Side-chain replacements in a minibinder for an exonuclease domain-containing protein

The target is an exonuclease domain-containing protein with the sequence: MVVVDCETTGLHDGAAILEVAAVNIDTGAELHFVPFVTREQLAQAQPMAMQMNRYYERGIWQRRLSPDSTDAAYWKLANMLAGNTFGGSNPAFDSRLLAAAMPDGAPEWHHRLADLAAFTAGKLNLDPVELPGLDAVCERLGVTVSDRHSALADAHATATCFTILREIPAAAL

The starting binder has the sequence: DDDNNYIKAIYEDEKGRIIVIFMDPDKDRAKVLVVDFDDNTEDSITIPASASMPDEELIEKVNRSL

All structures and binding effects described here are computed, and none is measured.

Trial 1. The binder is altered by Y to T at position 6 and F to K at position 22. Its predicted grip on the target is thereby greatly loosened. Originally, binder Y6 on the first strand only grazes target Q51, while F22 on the second rests against target E57. Lysine might seem to suit a glutamate, but the variant cannot be placed reliably, so its contacts are unknown. The starting binder remains the working design.

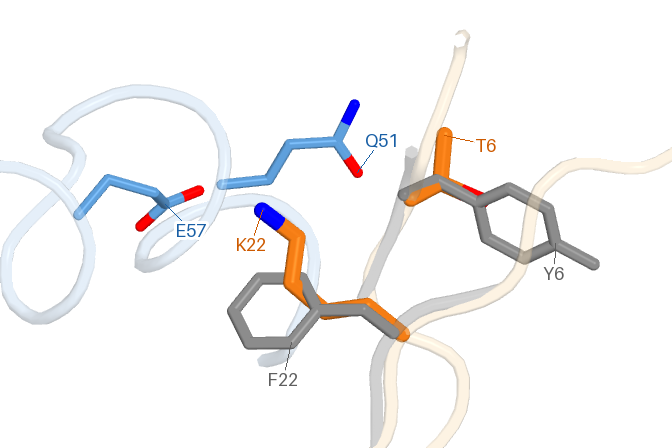
F to K at position 22 and Y to T at position 6 are laid onto the earlier pose, with old side chains gray, new ones orange, and target Q51 and E57 blue. These views use one predicted model apiece and draw its polar contacts as dashes; some don't hold up in repeat predictions, and the text doesn't count them.

Trial 2. With E to D at position 12 and V to F at position 35, predicted affinity falls steeply. The shorter aspartate loses the contact with target R39, while phenylalanine, like valine, meets target Y56 and W61. The binder shifts, possibly to accommodate the ring, and its Y6 takes over from I7 against target P47, M50 and Q51. Neither replacement is kept.

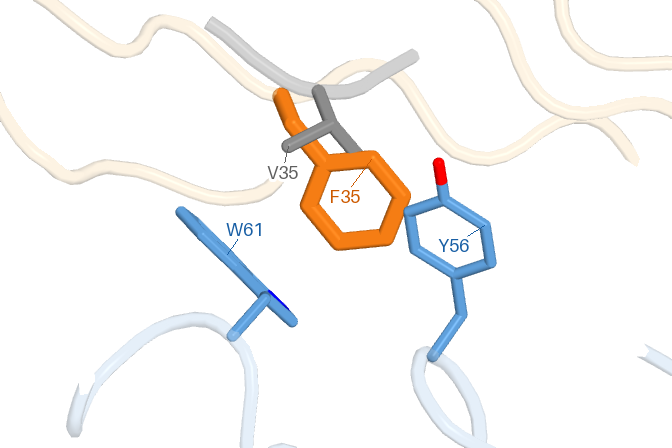
V to F at position 35, beside target Y56 and W61.

Trial 3. The variant with F to Y at position 22 and E to S at position 42 is predicted to be affinity-enhancing. Tyrosine preserves the packing against target E57 and adds a hydrogen bond to it, as suits a hydroxyl near a carboxylate. Serine on the fourth strand still touches target W61, and binder N40 gains contact with target Q62. The new bond is a plausible cause, though the replacements are not separated. Both enter the working design.

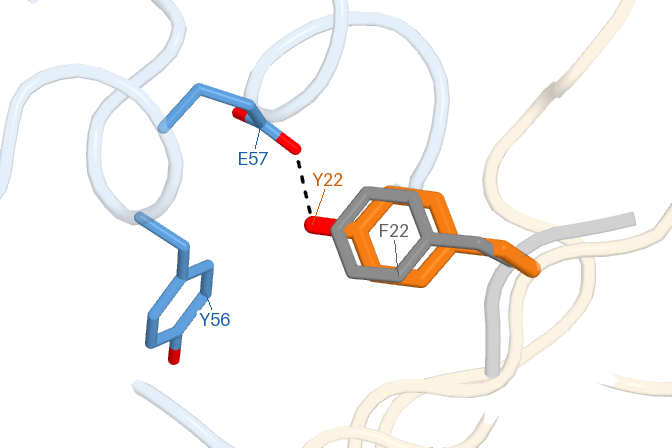
F to Y at position 22, beside target Y56 and E57.

Trial 4. According to the prediction, E to W at position 12 and L to I at position 33 make the binder much worse at holding the target. Tryptophan still lies against target R39 but offers no opposite charge, and binder residue 33 moves from target Y56 to E57. Binder I18 leaves target R39, L42 and A43 for Y56, suggesting a wider disturbance of the fit. The working design is unchanged.

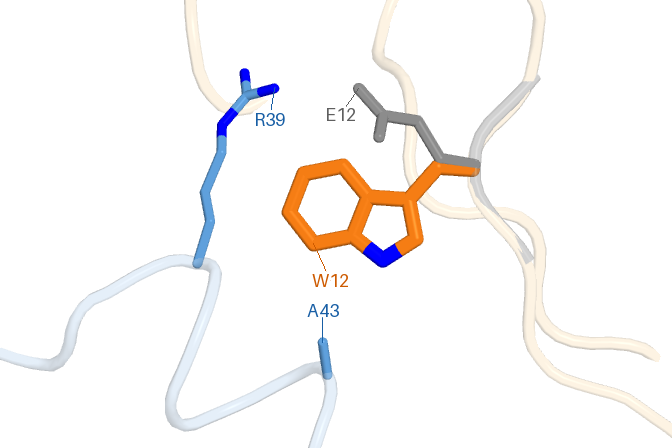
E to W at position 12, near target R39 and A43, with the old binder laid onto the new pose.

Trial 5. In the model, I to Y at position 7 with F to L at position 37 likely disfavors complex formation. Binder Y7 retains target P47, M50 and Q51 but loses a backbone hydrogen bond to Q51. It bonds to target E57 while binder Y22 lets go, so the tyrosines may compete for one partner. In the binder's loop, residue 37 trades target W61 for R39. The pair is set aside.

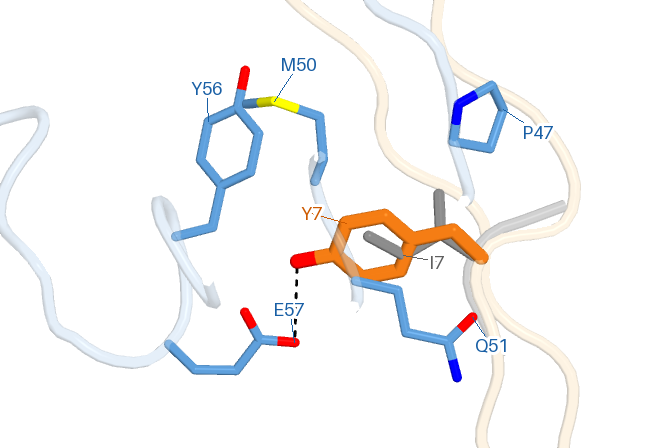
I to Y at position 7, among target P47, M50, Q51, Y56 and E57.

Trial 6. The binder is altered by I to Q at position 7 and N to G at position 40. Its modelled grip is greatly loosened. Glutamine puts a polar group where isoleucine covered target P47 and M50, and glycine removes the amide of a residue hydrogen-bonded to target Q62 and R64. Either loss could matter, but no dependable arrangement of the complex emerges to explain the result. Both replacements are dropped.

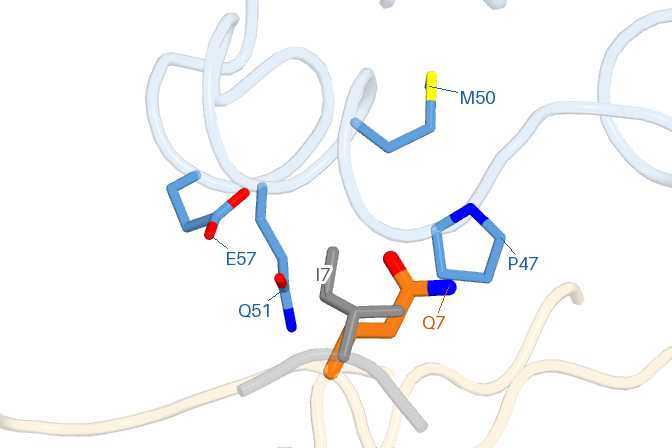
I to Q at position 7, with target P47, M50, Q51 and E57.

Trial 7. With L to Y at position 33 and F to I at position 37, predicted affinity stays about where it was. Tyrosine on the third strand maintains the contact with target Y56. Isoleucine exchanges target W61 for R39 while retaining L42, R64 and the backbone hydrogen bond to R64. Both positions appear to allow some variety among largely nonpolar side chains. The working design stays as it is.

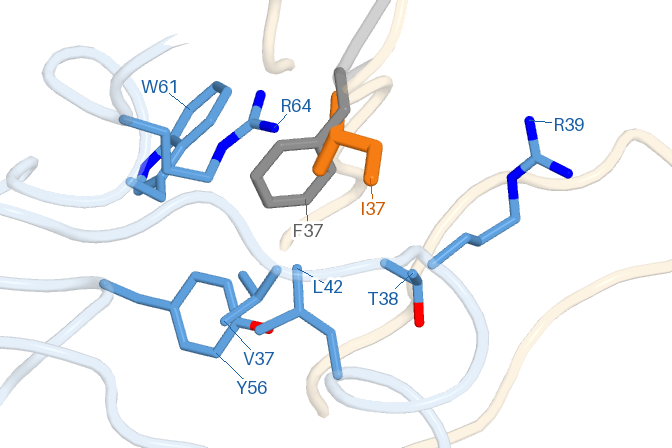
F to I at position 37, among target R39, L42, W61 and R64.

Trial 8. The variant with F to E at position 37 and S to Y at position 42 is predicted to be strongly affinity-lowering. Binder Y42 still meets target W61. Binder E37, however, merely brushes target R39, giving up L42, W61 and R64 along with the backbone bond. Despite the nearby arginines, this site seems to need nonpolar packing more than negative charge. Neither replacement is retained.

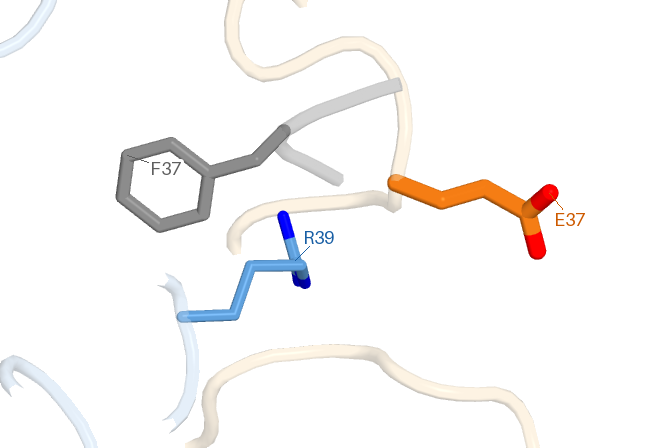
F to E at position 37, near target R39, with the old binder laid onto the new pose.

Trial 9. According to the prediction, I to V at position 10 and Y to F at position 22 make the binder much worse at holding the target. The smaller valine contacts target Y56 instead of M50, and binder I18 exchanges target L42 for Y56. Phenylalanine cannot make the hydrogen bond to target E57. Altered packing and the missing bond may both contribute, and the working design stands.

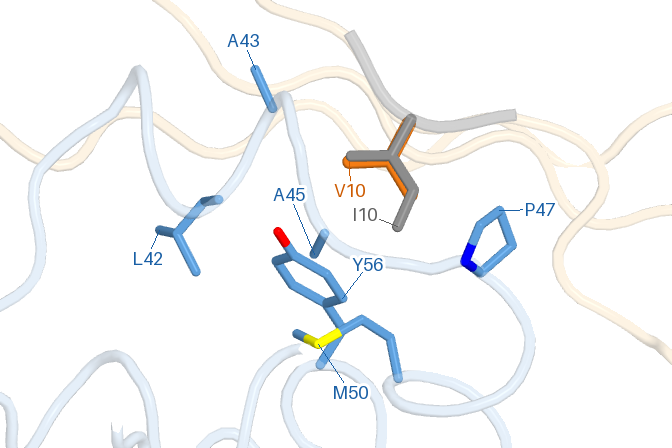
I to V at position 10, among target L42, P47, M50 and Y56.

Trial 10. In the model, Y to F at position 22 with V to L at position 35 likely disfavors complex formation, and by a wide margin. The hydrogen bond to target E57 again disappears. Leucine keeps target Y56 and W61, but binder I18 comes away from target L42 and A43. As with phenylalanine in trial 2, extra bulk at position 35 may unsettle other strands. The variant is discarded.

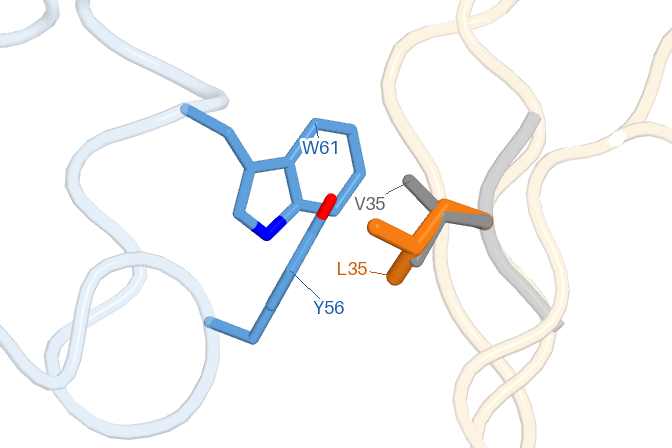
V to L at position 35, beside target Y56 and W61.

Trial 11. The binder is altered by F to L at position 37 and E to A at position 60. Its predicted grip is thereby tightened. Leucine swaps target W61 for R39, preserving L42, R64 and the backbone bond, and binder N40 gains a backbone hydrogen bond to target Q62. Position 60, in the binder's helix, has no lasting target contact before or after. Leucine also appeared in the unfavorable trial 5 and is never tried alone, so the credit cannot be assigned. Both replacements join the working design.

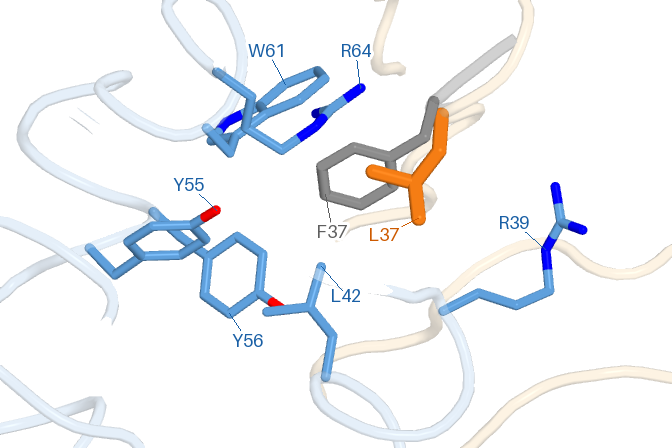
F to L at position 37, among target R39, L42, W61 and R64.

Trial 12. With Y to F at position 22 and S to E at position 42, predicted affinity falls. This reverses trial 3. The two residues still touch target E57 and W61 respectively, and binder L37 gains contact with W61, but the hydrogen bond to E57 is gone. The result supports binder Y22 and S42 as a pair, and both stay.

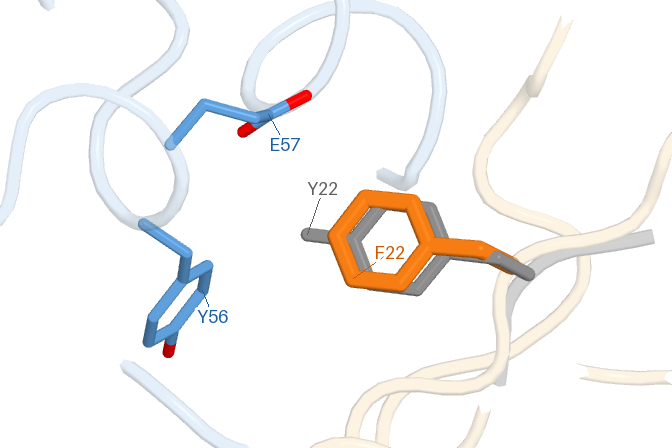
Y to F at position 22, beside target Y56 and E57.

Trial 13. The variant with I to P at position 7 and D to S at position 39 is predicted to be strongly affinity-lowering. Proline touches target P47 and Q51 but loses M50 and the backbone hydrogen bond to Q51. Its compact ring and missing amide hydrogen could explain this. Binder loop residue 39 makes no persistent target contact in either form, though an indirect effect is possible. Neither replacement is adopted.

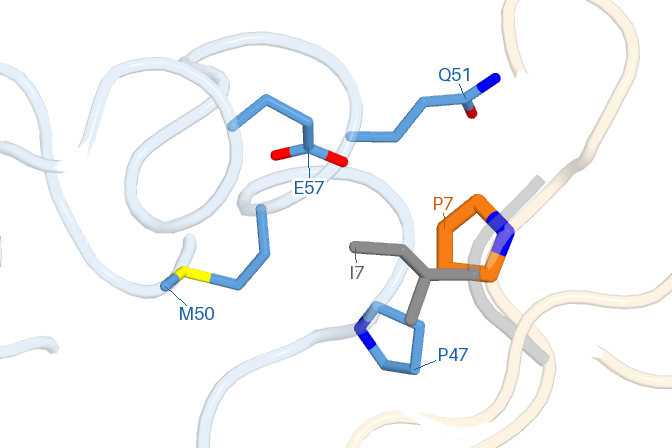
I to P at position 7, with target P47, M50, Q51 and E57.

Trial 14. According to the prediction, V to L at position 35 and L to F at position 37 make the binder much worse at holding the target. Phenylalanine resumes its earlier contacts, and leucine meets target Y56 and W61. As in trial 10, binder I18 loses target L42 and A43, and here binder L33 also loses target Y56. The recurrence suggests crowding at position 35. The working design is unchanged.

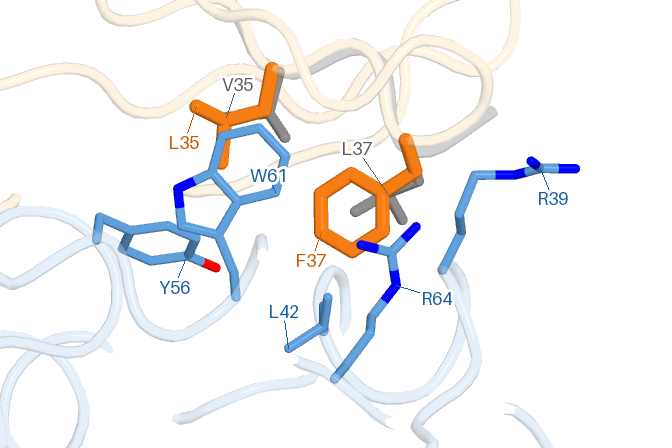
L to F at position 37 and V to L at position 35, among target R39, L42, Y56, W61 and R64.

Trial 15. In the model, Y to V at position 6 with I to K at position 7 likely disfavors complex formation strongly. Binder residue 6 still only skims target Q51. Lysine keeps isoleucine's packing partners, bonds to the backbone of target M50 and forms a salt bridge with target E57, but loses the backbone bond to Q51. The new polar contacts may not repay the cost of taking a charge out of water. The pair is dropped.

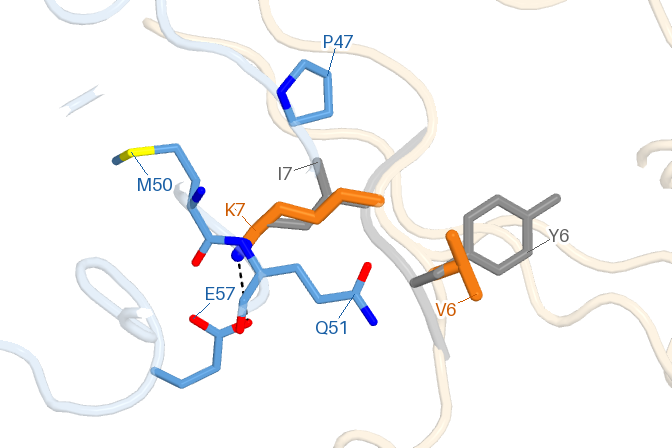
I to K at position 7 and Y to V at position 6, with target P47, M50, Q51 and E57.

Trial 16. The binder is altered by M to F at position 23 and L to P at position 37. Its computed grip is thereby loosened. Binder residue 23 has no stable target contact either way. Proline retains target R39 and the backbone bond to R64 but stops packing against L42 and R64, suggesting that the bond cannot substitute for side-chain reach. Neither replacement is kept.

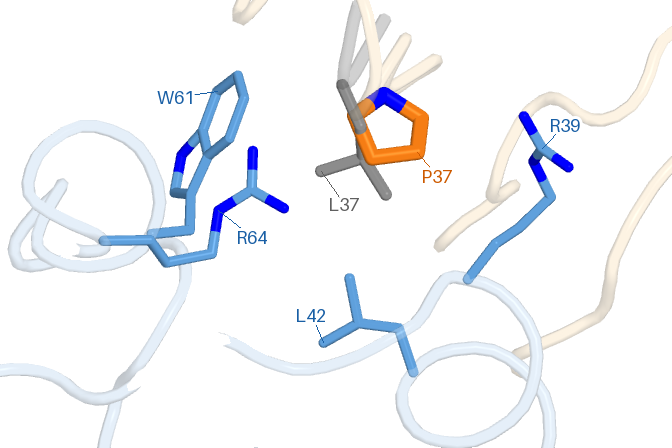
L to P at position 37, among target R39, L42, W61 and R64.

The best design overall comes from trial 11 and is predicted to bind far better than the starting binder. It carries F to Y at position 22, F to L at position 37, E to S at position 42 and E to A at position 60.

Its sequence is: DDDNNYIKAIYEDEKGRIIVIYMDPDKDRAKVLVVDLDDNTSDSITIPASASMPDEELIAKVNRSL

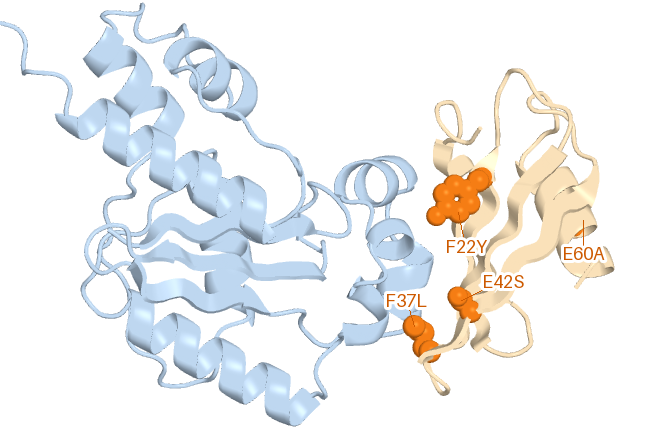
The whole final complex, with the target pale blue, the binder pale orange and the side chains that differ from the start as orange spheres.

Because replacements come in pairs, the preferences of single positions are inferences. The predictions favor a binder sheet with closely fitted aliphatic side chains: I7 and I10 at target M50, I18 at target L42 and A43, V20 and L33 at target Y56, and a small V35 against target Y56 and W61. At binder position 37 they favor a nonpolar residue that reaches target L42 and R64, such as leucine, with isoleucine and phenylalanine also tolerated.

Around this packing, the favored design sets binder E12, D38 and the G16 backbone against target R39. It hydrogen-bonds binder Y22 to target E57 and binder N40 to target Q62, and places binder S42 beside target W61. On the binder, the predictions argue against polar, charged, aromatic or proline residues at position 7, extra bulk at 35, glutamate or proline at 37, loss of the hydroxyl at 22, and changes that pull I18 away from target L42.